# Mutating a minibinder against a cupin domain

The target was a cupin type-2 domain-containing protein from Alkalibacter saccharofermentans DSM 14828, and the binder was a 91-residue miniprotein. All structures and outcomes here were predicted by computation, and none was tested experimentally.

Target sequence: MDRIIHTNEEDASWVHRNAHPKYDYFRRNLIPSGEAKQCMCAIYRIQPKKSNYPYHYHLKNEESFYIVSGEGLLRTPEGERKVVAGDYVFFPAGETGAHQLVNASETEILVYLDFDTDNNPEVCFYPDSGKIGVYGEMVRQLYKTSDQVEYYEGE

Starting binder: GVEIPYKVNLATITSTQQISLALAVVKELSKRGGTNLSVMKIDKKGNLLIIYARDKNTGEVYRIVVSPKTENAVFADIEEIEESEIDFDDQ

The predicted pose of the binder on its target:
Amino acid sequence: MDRIIHTNEEDASWVHRNAHPKYDYFRRNLIPSGEAKQCMCAIYRIQPKKSNYPYHYHLKNEESFYIVSGEGLLRTPEGERKVVAGDYVFFPAGETGAHQLVNASETEILVYLDFDTDNNPEVCFYPDSGKIGVYGEMVRQLYKTSDQVEYYEGE
Amino acid sequence: GVEIPYKVNLATITSTQQISLALAVVKELSKRGGTNLSVMKIDKKGNLLIIYARDKNTGEVYRIVVSPKTENAVFADIEEIEESEIDFDDQ
């Protein structure tokens, strides 16, 4: 059902992801899953010295960060650059929008607001590990890019 | 419920304080219960904080309801649940 969503982050539902030593973050979706048709919005809190996602880019989604507090190192195809509170960064779809955000602080939590367009299905590419991810309503699968096959193989 | 010394006002608790309280509660419950709890999700419902945690030793999943007692203590009620009862709101 379409509606205006008005919420305060202090009434948060925080999901914690820390299954791998390099990644430790809390996420709160400001727009609950499935309630918007064309966009997504969440707050992330990245723990000191950690990240939330591997270096990746989107096939279709356009993404932006607004840094709320703390400081980080942002990796893109252009290199690494420091980001601080008040910074806005826009990531186009495609290889030029590849990114990874790392909280390089020993003590400070890095907080940022994430906006994405929401194309369904979507394809993500993970250049560091040679993976491709397909994400949709009924599909969530990761493959090594080295496993590509000919169209008629197995037919 | 288990009483846990912790200085907080659950009515005015911030996001940072919610996370800090959740981590402190699971640490204390782990110590008392001989478990190894890791926070999976934190919900705030009015004056209550709802923590979902997994025991890393057994894989068992718990819901922990934290309620106010005094300005220096909270109550924690822990109950084993099925992981499928947790809505992670994934996209």

The binder's second strand lay alongside a target strand, with backbone hydrogen bonds from binder M40 and I42 to target H16 and W14. Its first helix met target E9, E10, W14, F26 and R45. Its tail, F88 to Q91, ran across target V15, N29 and S33, and binder D90 formed salt bridges with target R17 and R27.

Each candidate was made from the best design so far, called the template, and compared with it. Mutations always refer to the binder.

## S15G and I42L

Predicted affinity fell sharply with S15G and I42L. In the template, helix residue S15 hydrogen-bonded to target E9 and E10, while strand residue I42 rested against target F26. Glycine removed a hydroxyl and leucine shifted a branch, but the candidate had no reliable pose to show which mattered.

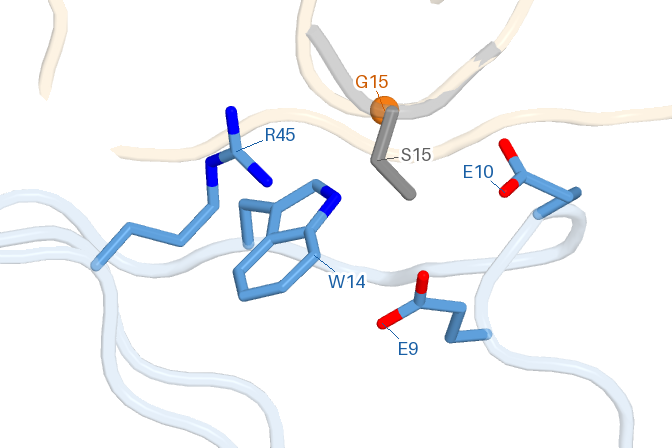
S15G overlaid on the template pose near target E9, E10, W14 and R45, with the old side chain gray, the new one orange and target residues blue. Only one of the repeated predictions is pictured each time, with dashes for its possible hydrogen bonds; the text goes by what most predictions agree on, which may be fewer bonds.

## T16I, D43N and F88Y

T16I, D43N and F88Y were predicted to impair binding severely. Isoleucine could not reproduce T16's hydrogen bond to target R45. The other mutations neutralized D43, which bonded to target S13, and added a hydroxyl to the ring touching target V15. The binder's placement became uncertain.

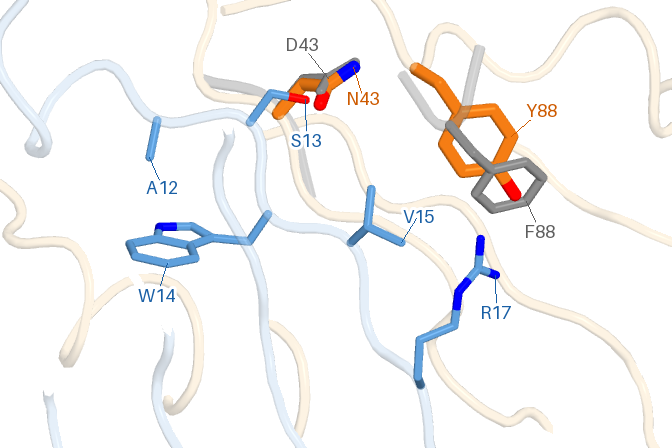
F88Y and D43N overlaid on the template pose near target S13, V15 and R17.

## I19V, K44Q and D89L

The calculation strongly disfavored I19V, K44Q and D89L, and gave no dependable pose. The mutations shortened the helix side chain against target F26, removed the charge paired with target D11, and put a hydrocarbon where D89's carboxylate had bonded to target N29 and S33. Any of these losses could have contributed.

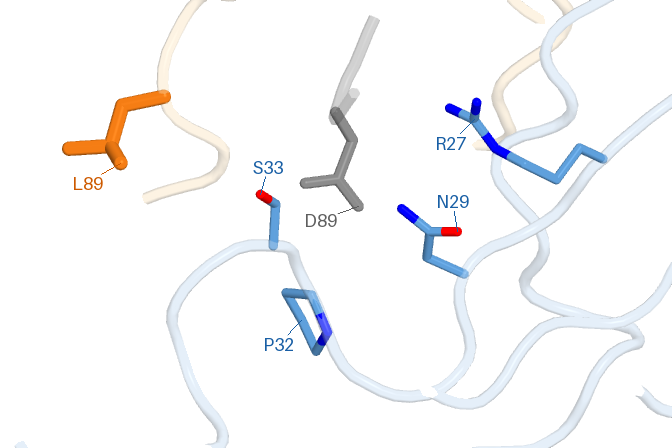
D89L overlaid on the template pose near target R27, N29, P32 and S33.

## T14E and F88K

T14E with F88K was expected to hurt considerably. Loop residue T14 had only grazed target E10, whereas F88 had leaned on target V15. Glutamate near an acid and lysine near the target's arginines could both be repelled, though no trustworthy pose confirmed this.

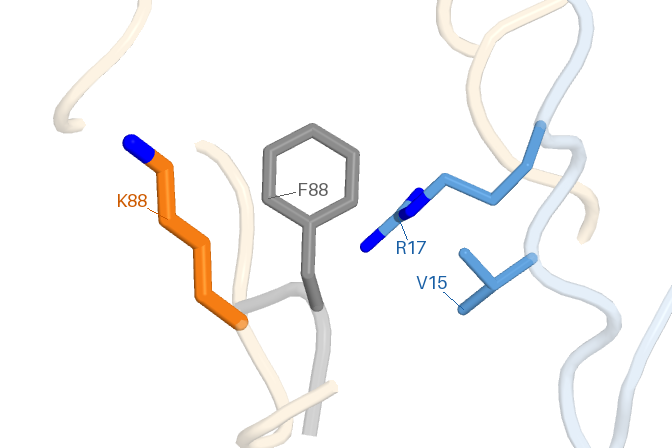
F88K with target V15 and R17.

## S15Y and D43A

Predicted affinity was much lower with S15Y and D43A. A large ring replaced the small serine beside target E9, E10 and W14, and alanine could not keep D43's bond to target S13. Crowding was plausible, but the binding mode was unresolved.

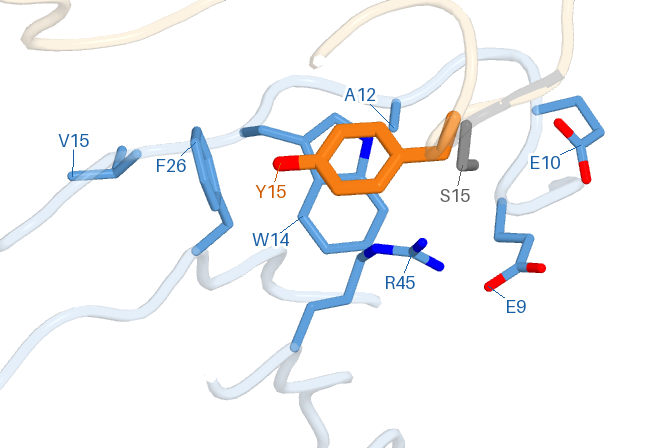
S15Y overlaid on the template pose near target E9, E10 and W14.

## V39H, K41W and Q91V

V39H, K41W and Q91V brought a steep fall in predicted affinity. On the pairing strand, V39 had bonded through its backbone to target H16, and K41 had brushed target S13 to V15. Terminal Q91 had rested on target S33 and M40. Two new rings may have crowded the strand, which could no longer be placed with confidence.

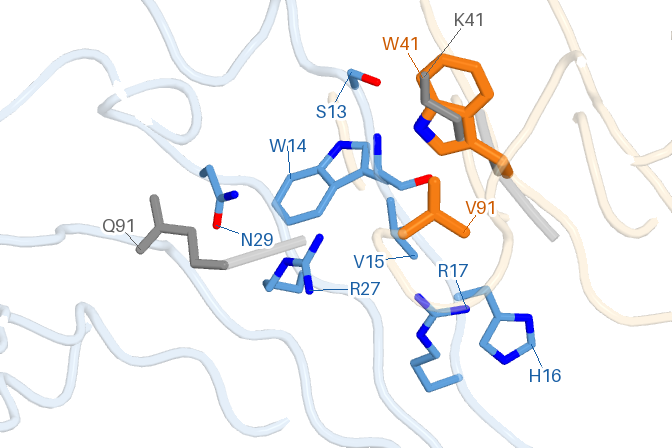
Q91V and K41W overlaid on the template pose near target V15, R17, R27 and N29.

## V39H, K44M and F88Y

The combination of V39H, K44M and F88Y was heavily disfavored by the calculation. Methionine gave up the salt bridge to target D11, while the side chains near target H16 and V15 became more polar. With no settled pose, their effects could not be separated.

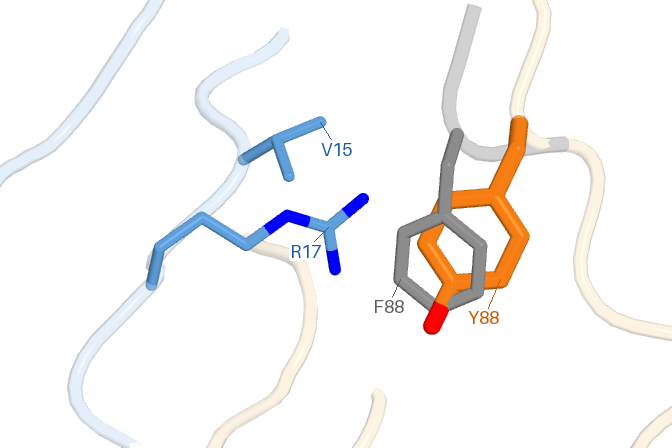
F88Y overlaid on the template pose near target V15 and R17.

## S15D, T16D and V39K

S15D, T16D and V39K were expected to hurt badly. The aspartates replaced hydrogen-bonding partners of the target's acidic E9 and E10 and its basic R45, and the lysine added charge near target H16. Repulsion at binder position 15 was one possibility, but the pose was too uncertain to tell.

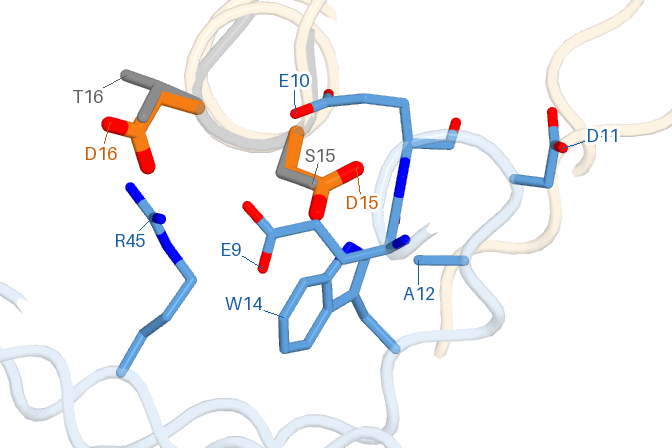
S15D and T16D overlaid on the template pose near target E9, E10 and R45.

## T16D and I42L

Predicted affinity rose with T16D and I42L. D16 turned a hydrogen bond with target R45 into a salt bridge. L42 kept the strand pairing and packed against target W14 as well as F26. These gains apparently outweighed the loss of tail contacts from binder D89 to target R27 and from binder Q91 to target S33.

Each mutation had already appeared in a disfavored candidate, so those earlier results could not be read one residue at a time. This candidate became the template.

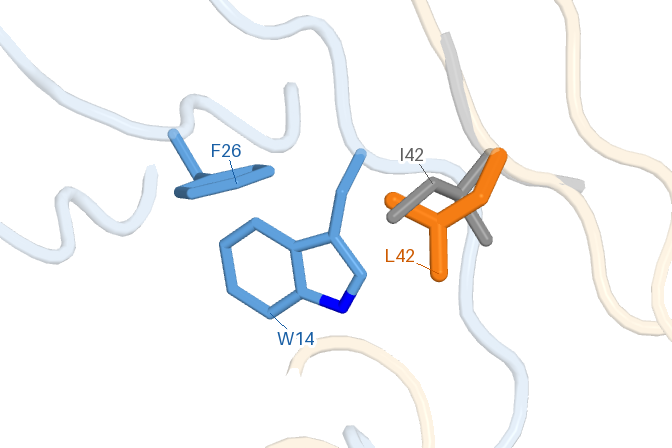
I42L with target W14 and F26.

## I19V, L23M and D43E

I19V, L23M and D43E lowered predicted affinity greatly. The first two reshaped the helix face at target F26, which I19 had packed against and L23 had skimmed. The third lengthened the acid bonded to target S13. Even these conservative changes left no credible pose.

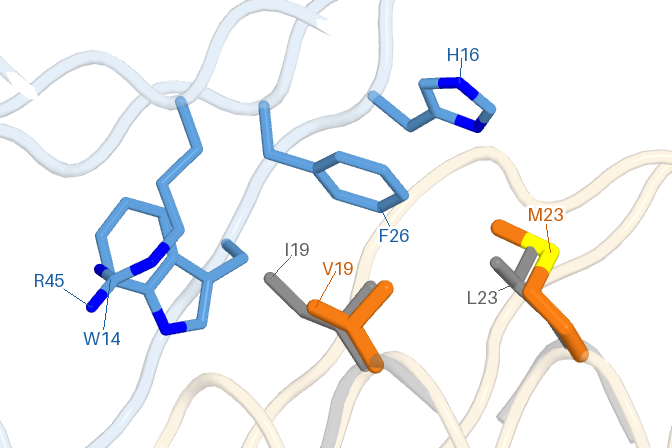
I19V and L23M overlaid on the template pose near target W14 and F26.

## S15Y, L23Y and K44M

With S15Y, L23Y and K44M, binding was predicted to be far weaker. K44 now bonded to target A12 through its backbone, which methionine could in principle also do. The tyrosines may have been too bulky beside target W14 and F26, although no firm pose emerged.

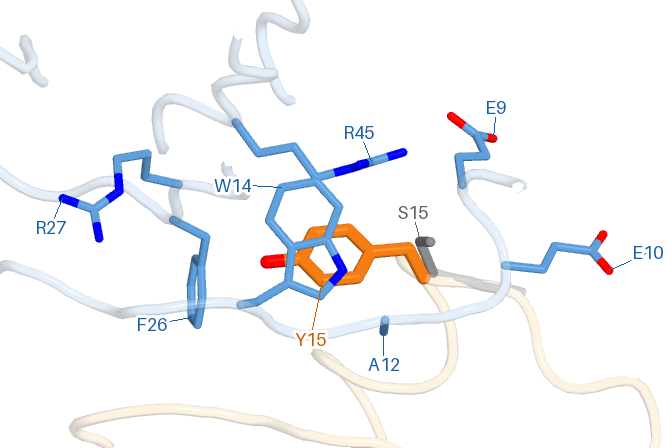
S15Y overlaid on the template pose near target E9, E10, W14 and F26.

## Q18N, D89E and D90E

Q18N, D89E and D90E were predicted to impair binding. In the helix, the shorter N18 lost the hydrogen bond to target E10's backbone. E89 bonded to target R27 and N29 through its backbone alone, giving up D89's contacts with target P32 and S33. E90 kept the salt bridges to target R17 and R27, so side-chain length at binder positions 18 and 89 seemed the likelier problem.

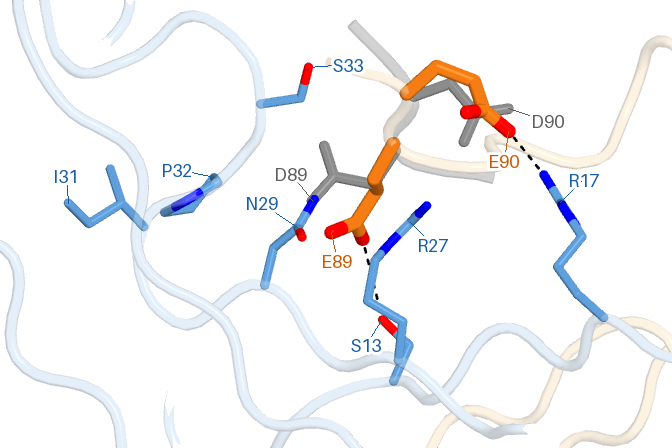
D89E and D90E with target R17, R27, N29, P32 and S33.

## S15G, S20D and Q91I

The calculation favored S15G, S20D and Q91I. G15 no longer touched target W14 but bonded to target E9 through its backbone. Binder Q18 switched from target E10 to E9 and W14, and binder D16 packed against target R45. I91 added a backbone bond to target S33, while binder F88 lost one to target R27. Helix position 20 had no lasting contact before or after.

Glycine may have let the helix settle differently, though it had been disfavored when paired with I42L alone. All three mutations joined the template.

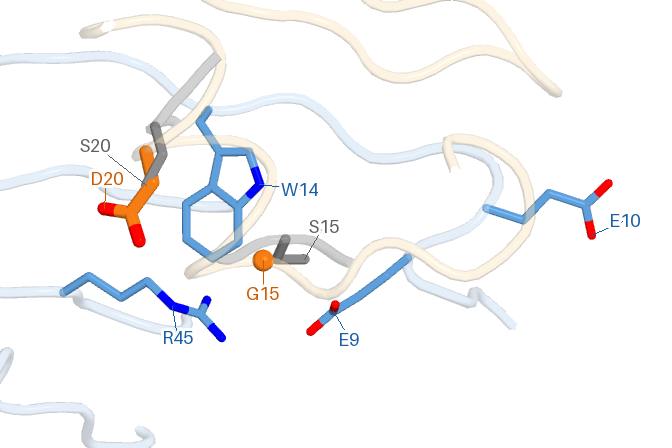
S15G and S20D with target E9, E10, W14 and R45.

## T70S, A73S and I78K

Predicted affinity dropped a long way with T70S, A73S and I78K. These positions, on the binder's fourth and fifth strands, had no persistent target contact in either design. Binder D89 even gained contacts with target R27 and N29, so the interface did not explain the drop.

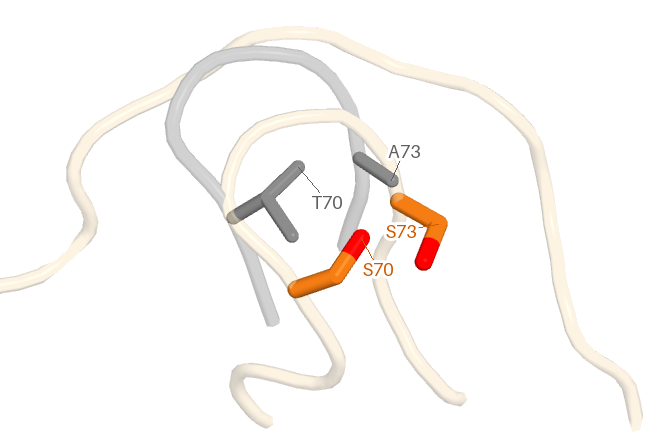
T70S and A73S, with no target residue close enough to draw.

## S67T, A73S and I78K

S67T, A73S and I78K were expected to help. Again, none of the mutated residues held a contact with the target. Binder D89 gained packing against target N29, while binder D16 and I19 lost theirs against target R45, which offered no clear explanation.

The previous candidate shared A73S and I78K, so the gap between them came from having S67T rather than T70S, perhaps through the binder's own fold. This candidate became the template.

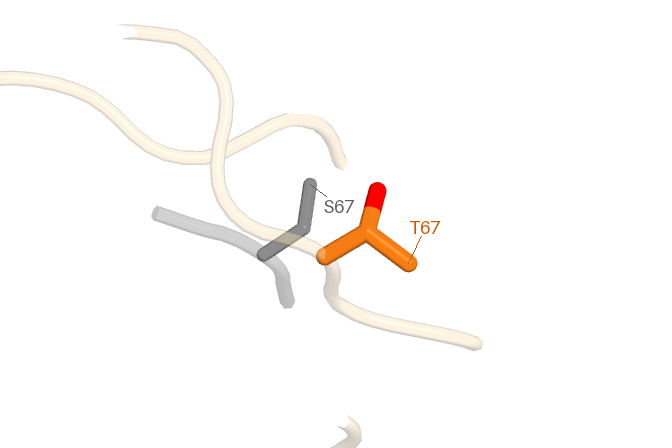
S67T, with no target residue close enough to draw.

## Q18E, K45E and I91Q

Q18E, K45E and I91Q were predicted to weaken binding substantially. E18 lost glutamine's hydrogen bonds to target W14 and the E9 backbone, the latter probably because a carboxylate cannot donate one. Binder E45 lost the lysine's light touch with target E10 and D11, as charge repulsion would suggest.

Q91 packed against target S33 and M40, but binder L42 left target F26 and binder K44 lost its backbone bond to target A12.

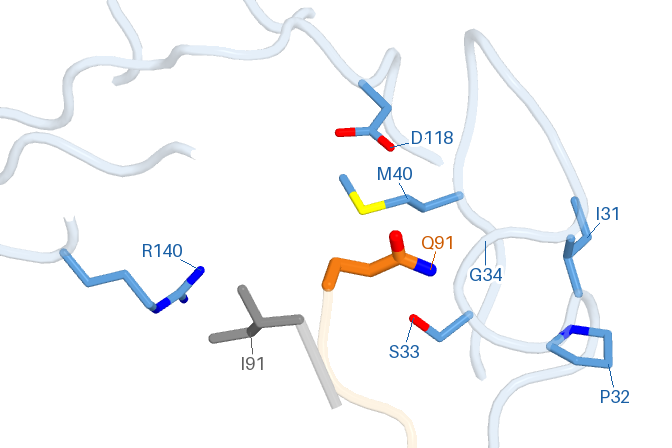
I91Q with target P32, S33, M40 and R140.

## G15Y, Q18Y and G46N

Predicted affinity was far lower with G15Y, Q18Y and G46N. The tyrosines added bulk where G15 had bonded to target E9 and Q18 to target E9 and W14. Loop residue G46 had offered its backbone to target E10 and D11, in a shape asparagine might not adopt as easily. No convincing pose was found.

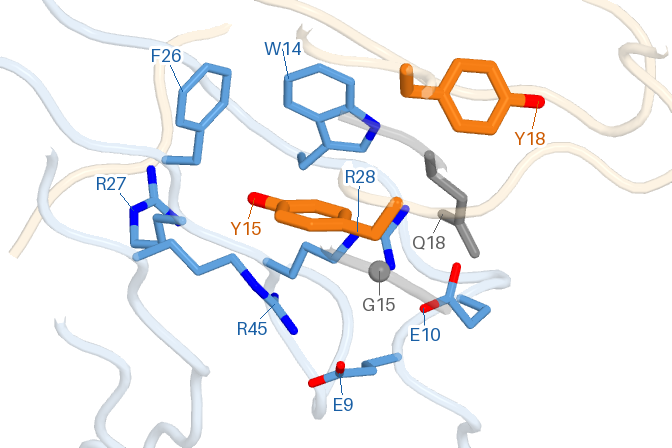
G15Y and Q18Y overlaid on the template pose near target E9, E10, W14 and R28.

## The final design

The best design carried S15G, T16D, S20D, I42L, S67T, A73S, I78K and Q91I. Its interface was modelled with confidence, and its predicted affinity was far higher than the starting binder's.

Final binder: GVEIPYKVNLATITGDQQIDLALAVVKELSKRGGTNLSVMKLDKKGNLLIIYARDKNTGEVYRIVVTPKTENSVFADKEEIEESEIDFDDI

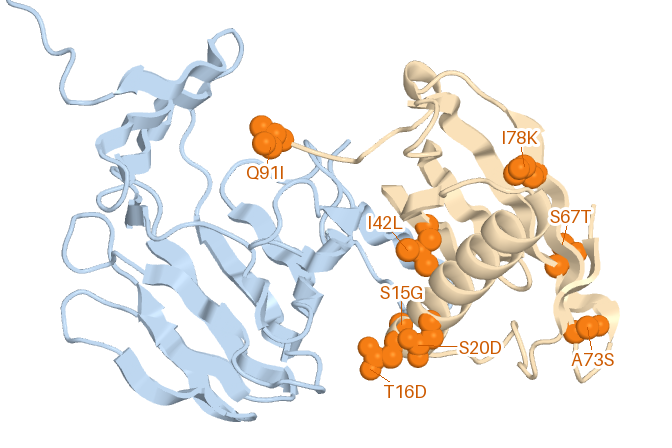
The final complex, with the target pale blue, the binder pale orange and side chains that differ from the start as orange spheres.

## What this target wants

The predictions favored a binder strand paired with the target's edge: M40, L42, K44 and G46 made backbone bonds to target H16, W14, A12 and E10, respectively, and binder D43 bonded to target S13. Medium-sized hydrophobic side chains, binder I19 and L42, covered target W14 and F26, while binder F88 covered target V15.

In the helix, the calculation favored designs with a small residue at position 15, aspartate at 16 facing target R45, and glutamine at 18 reaching target E9 and W14. In the tail, it favored a short aspartate at 89 for target N29 and S33, and an acid at 90 for target R17 and R27.

The predictions argued against bulky rings at binder position 15, new acids near target E9 to D11, and replacing binder I19, Q18, D43, K44, F88 or D89. Because mutations always came in groups, these preferences are inferences from combinations, and even positions away from the interface could shift predicted affinity.